Side-chain swaps in a nanobody against a bacterial thioredoxin family protein

The target was a thioredoxin family protein from bacteria. The site lay in its N-terminal half, spanning the start of the chain, a helix, neighbouring strands and their connecting loops.

Target sequence: MTLSKSAIESPVTLVVYGREECHLCQNMIADLHELQGRLHFQIKLVDIDNDTELTARYGVRIPVLVVDGEEICHYHLNPIALDAYFARIR

Starting nanobody (VHH): QLQLVESGGGLVQAGGSMRLSCAASGFISYYEMGWHRQAPGKQRELVAYINYGSVDYDDSVKGRFTISRDNTKNTVYLQMNSLKVEDTAVYYCAALVLTFKGDKTYWGQGTQVTVSS

The predicted pose of the binder on its target:
Amino acid sequence: MTLSKSAIESPVTLVVYGREECHLCQNMIADLHELQGRLHFQIKLVDIDNDTELTARYGVRIPVLVVDGEEICHYHLNPIALDAYFARIR
Amino acid sequence: QLQLVESGGGLVQAGGSMRLSCAASGFISYYEMGWHRQAPGKQRELVAYINYGSVDYDDSVKGRFTISRDNTKNTVYLQMNSLKVEDTAVYYCAALVLTFKGDKTYWGQGTQVTVSS
Repeated sequence: MTLSKSAIESPVTLVVYGREECHLCQNMIADLHELQGRLHFQIKLVDIDNDTELTARYGVRIPVLVVDGEEICHYHLNPIALDAYFARIR
Repeated sequence: QLQLVESGGGLVQAGGSMRLSCAASGFISYYEMGWHRQAPGKQRELVAYINYGSVDYDDSVKGRFTISRDNTKNTVYLQMNSLKVEDTAVYYCAALVLTFKGDKTYWGQGTQVTVSS
């Protein structure tokens, strides 16, 4: 959910590390979009190929879903792990 | 390249209703879609926003305007009720796509809405 003109509490940002031309990355993004119907968050995509440290860290494991610097899941969306995160910050 | 074509604008009396349509040249199911407007002498401003799971509105139109989408027709709608003279503007459809190479925004050509007192 995108903030409008009001200055109110920002939504949670979920970061997906991946690259273009990555089928698993596209699948994870699609699954996240469906969850936006019941969970309030924004999606940020980070291209790992722009940073040699990111490529080394994530290259064989993409897509990697991260929130607040903590990895939630990789390859496939784990809805249980994501729901647990949102339950903790409620 | 995604192309957006707005339609449905025109002249309407204050208190009236109007529905705008935005036809897309391709699939819009994963796009964040929105309506913006630009009144004479003003900057373009966001009016209504719809992503996959939620909608949001500018405070000036809440309760009067409703955004919706029909992904099977690749079309986004803006239902405008209880129109006011200050709603007079050119209305633009916009589509935002998130990519790993950067976000892209596509704009329609705009459709004029004129609300007379």

Every complex here was modelled, so structures and binding outcomes alike are predictions, not measurements. Numbering runs sequentially along each chain, without an antibody scheme, and all swaps were in the binder.

Design 1. The swap p.Tyr31Asp replaced a CDR1 tyrosine that had no steady target contact. Predicted binding improved, and this became the current lead. Asp31 hydrogen-bonded to target His33, the pose shifted, and binder Ala94 came against target Leu3. A short carboxylate probably suited the histidine on this helix.

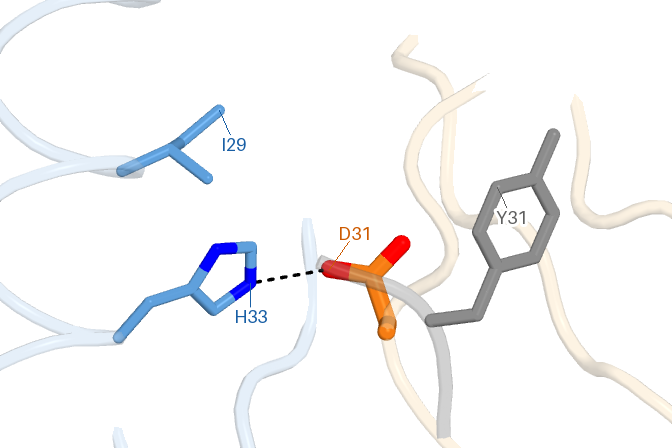
The p.Tyr31Asp swap near target Ile29 and His33, with the old binder laid onto the new pose (old side chain gray, new orange, target residues blue). These views use one predicted model apiece and draw its polar contacts as dashes; the text follows the consensus of the predictions, so the two can differ.

Design 2. In CDR3, p.Phe100Trp enlarged a ring nestled among target Val16, Gly18, Arg19, Glu20, Cys25, Ile29, Leu45, Val46 and Asp47. Modelled binding underperformed the current lead. Tryptophan kept those neighbours and added target Tyr17, but target Glu20 lost its backbone hydrogen bond with this position and its packing with binder Lys101. The indole may have been too bulky to seat the loop.

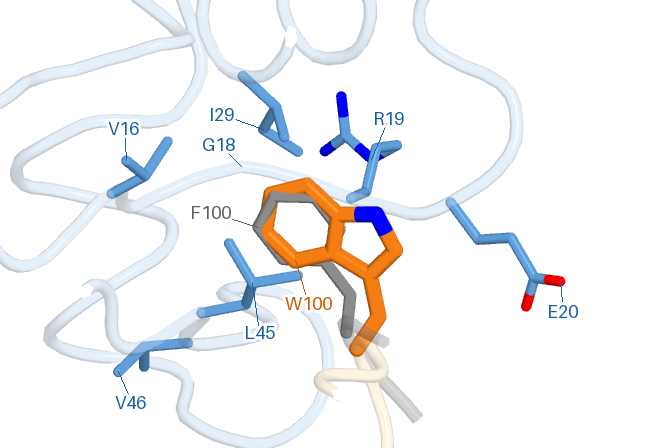
The p.Phe100Trp swap among target Val16, Gly18, Arg19, Glu20, Ile29, Leu45 and Val46.

Design 3. The swap p.Leu98Tyr changed a CDR3 leucine resting on target Ile43 and Leu45. The predicted outcome was a large loss against the current lead. Tyr98 only grazed target Leu45, and binder Leu46 came off target Leu3. This hydrophobic strand surface apparently fitted a branched side chain better than a long, polar-tipped ring.

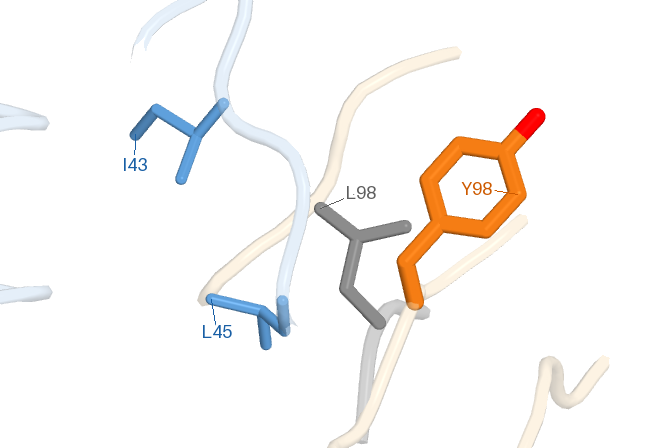
The p.Leu98Tyr swap beside target Ile43 and Leu45.

Design 4. The swap p.Phe100Tyr added a hydroxyl to the ring in the pocket around target Val16, Ile29 and Leu45. The target was expected to be bound less well than by the current lead. Tyr100 kept the old contacts and hydrogen-bonded to the target Val16 backbone, while binder Leu46 lost target Leu3. The new bond perhaps did not repay the cost of stripping water from the hydroxyl.

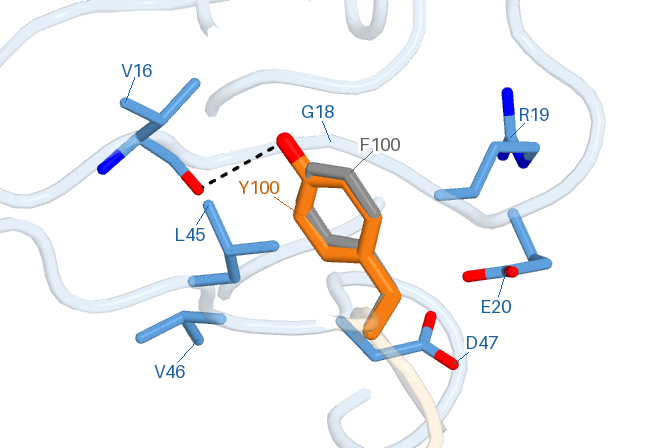
The p.Phe100Tyr swap among target Val16, Gly18, Arg19, Glu20, Leu45, Val46 and Asp47.

Design 5. The pair p.Tyr30Val + p.Asn51Lys changed a CDR1 residue brushing target His33 and a CDR2 residue brushing target Gln36 and Phe41. The variant bound better in the model and became the current lead. Val30 and Lys51 only grazed target His33 and Ile8, respectively. However, binder Ser29 gained packing on target Ala30 and a hydrogen bond to His33, and binder Tyr52 hydrogen-bonded to target Gln42. The benefit looked indirect, and this comparison could not apportion it.

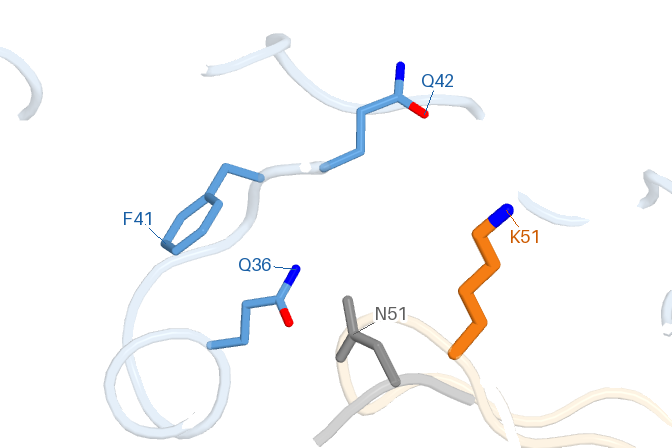
The p.Asn51Lys swap with target Gln36, Phe41 and Gln42.

Design 6. The swap p.Ser29Asn replaced the CDR1 serine that touched target Ala30 and hydrogen-bonded to His33. The predicted interface was poorer than the current lead's. Asn29 lay against target Ile29 instead, and binder Tyr52 traded target Pro11 and Gln42 for His33 and Gln36. The longer amide probably could not reproduce serine's bonding geometry.

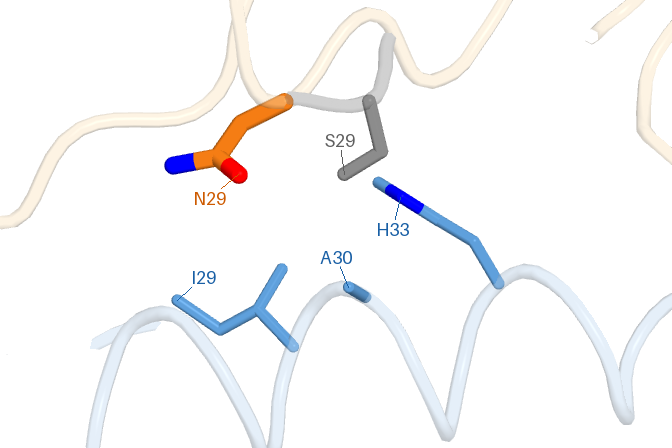
The p.Ser29Asn swap beside target Ile29, Ala30 and His33.

Design 7. The pair p.Ser29Thr + p.Asp31Thr altered both CDR1 hydrogen-bond partners of target His33. Predicted binding deteriorated sharply from the current lead. Thr29 leaned on target Ile29 and His33, Thr31 hardly reached His33, and neither hydrogen bond survived. Losing both was a plausible cause, though binder Tyr52 and Lys101 also lost some packing.

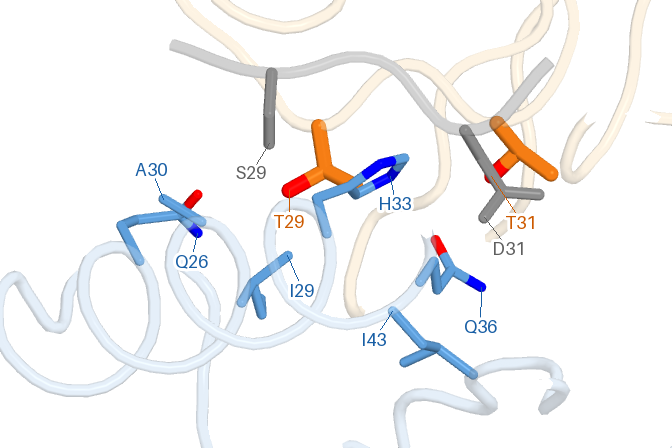
The p.Ser29Thr + p.Asp31Thr swaps with target Gln26, Ile29, Ala30, His33, Gln36 and Ile43.

Design 8. In CDR3, p.Thr105Trp replaced a threonine lying against target Leu3. Computed binding fell short of the current lead. Trp105 contacted target Met1 instead, and a probably mobile chain end may have offered poorer support.

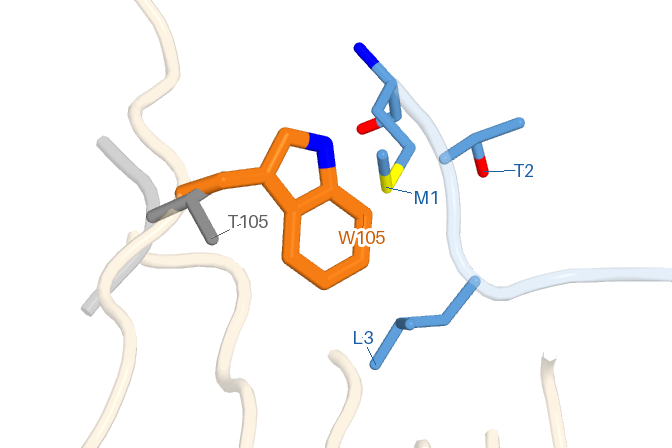
The p.Thr105Trp swap near target Met1, Thr2 and Leu3.

Design 9. The swap p.Asp31Tyr put tyrosine back in place of the aspartate bonded to target His33. The modelled result was a loss against the current lead. This time Tyr31 touched target His33, Gln42 and Ile43 and hydrogen-bonded to the Ile43 backbone, while binder Ser29 left target Ala30. Broader contact apparently could not replace the aspartate-histidine pairing.

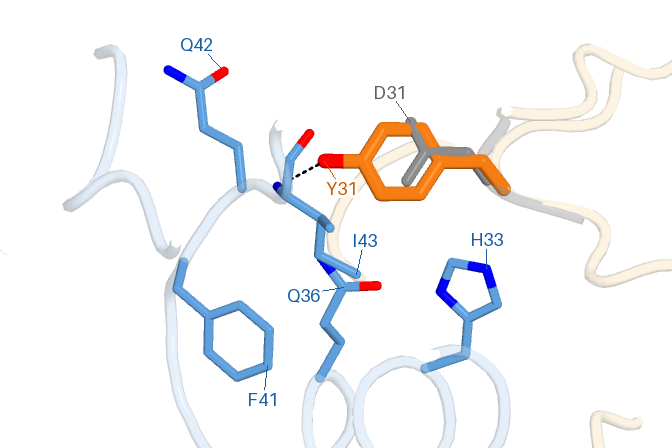
The p.Asp31Tyr swap with target His33, Gln36, Phe41, Gln42 and Ile43.

Design 10. The pair p.Val30Tyr + p.Tyr49Lys changed a valine grazing target His33 and a CDR2 tyrosine that touched target Ser4 and Ile8 and hydrogen-bonded to the Lys5 backbone. The target was predicted to be held more weakly than by the current lead. Tyr30 still only grazed His33, Lys49 had no steady partner, and binder Tyr52 left target Pro11 and Gln42. Removing the CDR2 ring seemed the likelier cause, but was not tested alone.

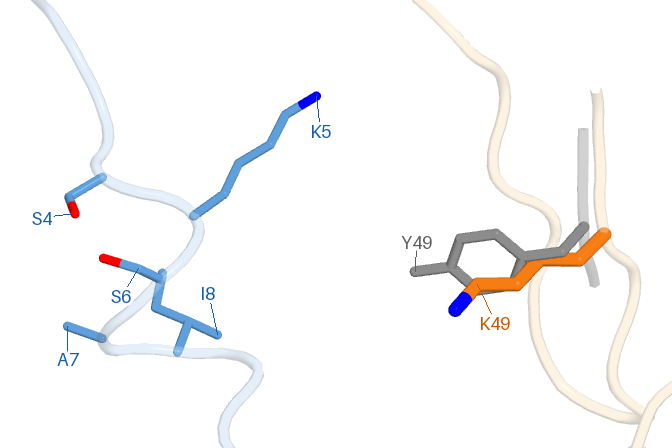
The p.Tyr49Lys swap along target Ser4 through Ile8.

Design 11. At the base of CDR3, p.Ala94Phe enlarged an alanine touching target Leu3. The variant was predicted to bind worse than the current lead. Phe94 found no lasting contact, the pose moved, and binder Ser29 lost target Ala30 while binder Tyr52 changed partners. There was probably too little room for a ring.

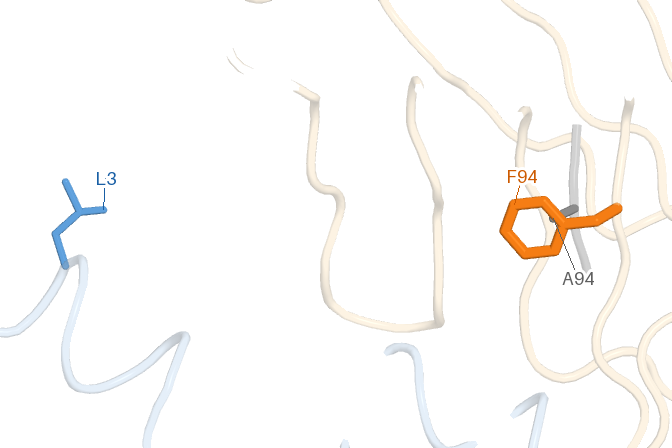
The p.Ala94Phe swap with target Leu3.

Design 12. The swap p.Met33Ile replaced a CDR1 methionine that just reached target Leu3. Predicted binding improved, making this the current lead. Ile33 had no steady target contact, so the contacts did not explain the gain. A stiffer, branched side chain might have supported the loop from within.

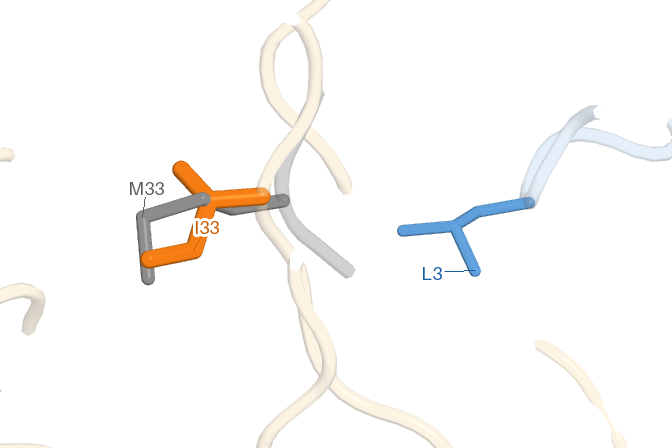
The p.Met33Ile swap with target Leu3.

Design 13. The pair p.Val30Ile + p.Asp31Glu lengthened the valine skimming target His33 and the aspartate bonded to it. Modelled binding fell far below the current lead. Ile30 remained marginal, and Glu31 brushed target His33, Gln36, Gln42 and Ile43 without the hydrogen bond. Since charge was conserved, reach may have mattered, although either swap could have contributed.

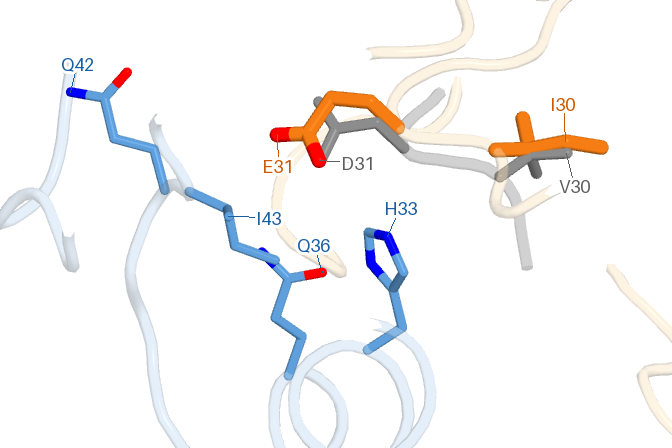
The p.Val30Ile + p.Asp31Glu swaps with target His33, Gln36, Gln42 and Ile43.

Design 14. The swap p.Lys51Asn reverted a CDR2 lysine now lightly touching target Thr2 and Ser4. The predicted outcome was a large loss against the current lead. Asn51 made no stable contact, binder Ser29 lost target Ala30, and binder Tyr52 lost target Pro11 and a backbone hydrogen bond to His40. Lysine therefore seemed to help by positioning other residues.

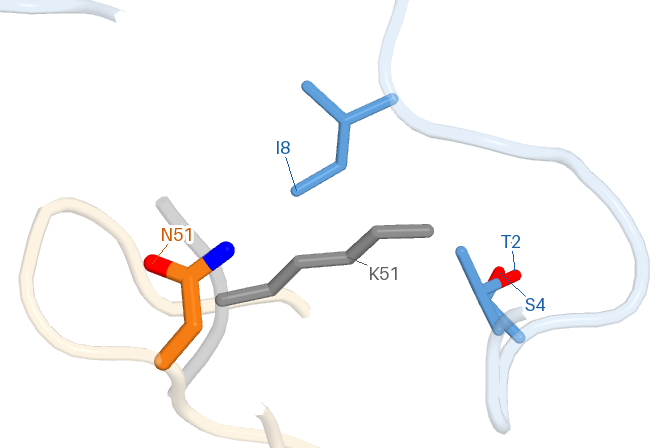
The p.Lys51Asn swap with target Thr2, Ser4 and Ile8.

Design 15. The swap p.Asp31Asn neutralized the aspartate bonded to target His33 while keeping its size. The target was expected to be bound less well than by the current lead. Asn31 kept only a glancing contact with His33, suggesting that the carboxylate mattered as well as the length.

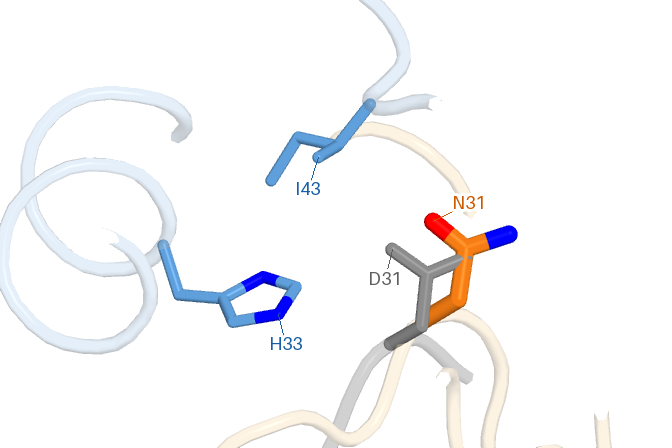
The p.Asp31Asn swap near target His33 and Ile43.

Design 16. The swap p.Leu98Tyr again replaced the leucine on target Ile43 and Leu45, now in the updated background. The variant bound worse than the current lead in the model. Tyr98 only skimmed both residues, and binder Ser29 lost target Ala30, although binder Asp56 gained target Ile8. Poor shape matching was again the likely reason.

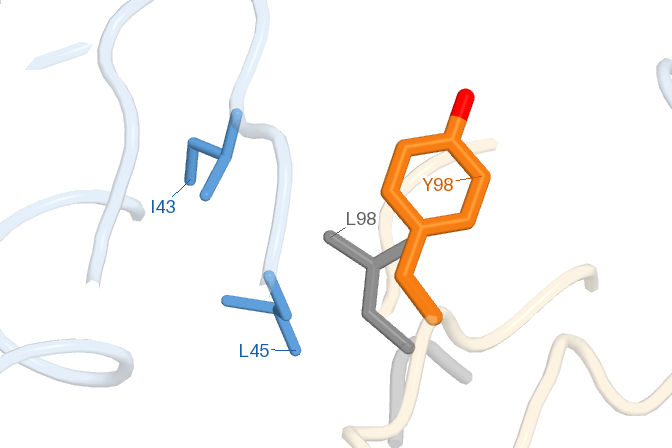
The p.Leu98Tyr swap with target Ile43 and Leu45.

Design 17. The pair p.Tyr49Lys + p.Phe100Trp changed the tyrosine now on target Ser4 and Ser6 and the phenylalanine in the pocket. The predicted interface was far poorer than the current lead's. Lys49 made no steady contact, Trp100 lacked the target Val16 contact and Glu20 backbone bond, and the pose shifted. Disturbing separate anchors probably compounded the damage.

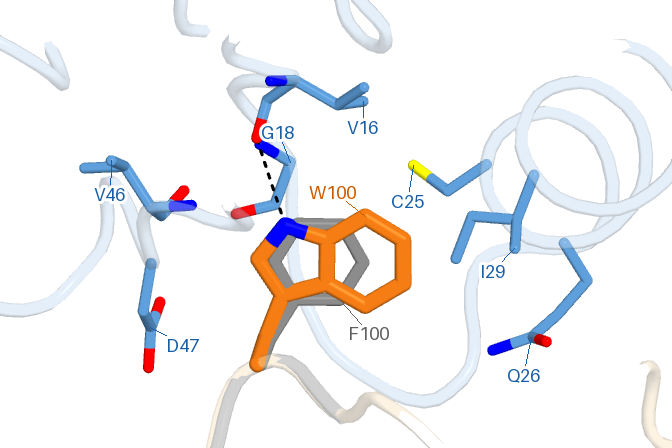
The p.Phe100Trp swap among target Val16, Gly18, Cys25, Gln26, Ile29, Val46 and Asp47.

Design 18. The swap p.Phe100Leu made the pocket residue, between target Val16, Ile29 and their neighbours, aliphatic. Predicted binding dropped steeply from the current lead. Leu100 retained only target Val46, the pose moved, and binder Lys101 lost its salt bridge to target Asp47. Hydrophobicity alone seemed insufficient.

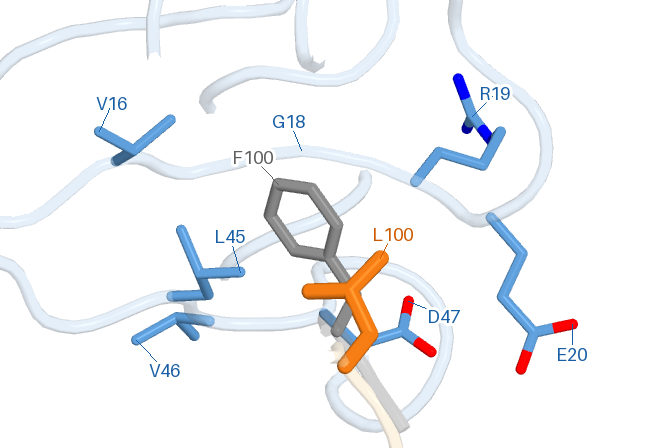
The p.Phe100Leu swap with target Val16, Gly18, Arg19, Glu20, Leu45, Val46 and Asp47.

Design 19. The swap p.Phe100Ile replaced the same pocket-filling ring with a beta-branched side chain. Computed binding greatly underperformed the current lead. Ile100 also kept only target Val46, in a shifted pose where binder Lys51 hydrogen-bonded to target Ser4 and binder Trp107 met target Met1. Those peripheral gains apparently could not make up for the missing ring.

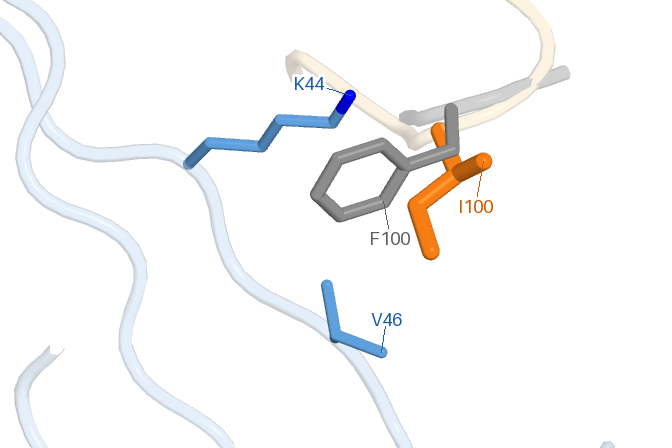
The p.Phe100Ile swap near target Lys44 and Val46, with the old binder laid onto the new pose.

The best overall was design 12, which carried p.Tyr30Val + p.Tyr31Asp + p.Met33Ile + p.Asn51Lys. It was predicted to bind far better than the start, with a confidently modelled interface.

Final sequence: QLQLVESGGGLVQAGGSMRLSCAASGFISVDEIGWHRQAPGKQRELVAYIKYGSVDYDDSVKGRFTISRDNTKNTVYLQMNSLKVEDTAVYYCAALVLTFKGDKTYWGQGTQVTVSS

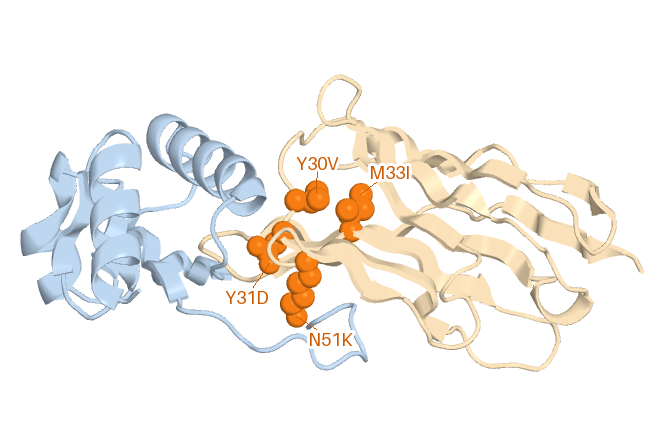
The final complex, with the target pale blue, the binder pale orange and side chains differing from the start as orange spheres.

Against this target, the predictions favored a CDR3 anchor of Phe100 in the pocket, Leu98 on target Ile43 and Leu45, and Lys101 paired with target Asp47. In CDR1 they favored short hydrogen-bonding partners for target His33, namely Ser29 and Asp31. Binder Glu32, His36, Leu46, Ala94 and Leu96 gathered around target Leu3, while binder Tyr49 and Asp56 held the stretch just beyond it and binder Tyr52 engaged target Pro11, His40 and Gln42. Binder Ile33 and Lys51 were preferred despite little direct contact, whereas Val30 was never assessed alone.

On the binder, the models argued against larger, hydroxylated or aliphatic replacements at 100, aromatic rings at 94, 98 or 105, bigger side chains at 29, and giving up the short carboxylate at 31. Extra contacts were no guarantee of better predicted binding when existing ones were disturbed.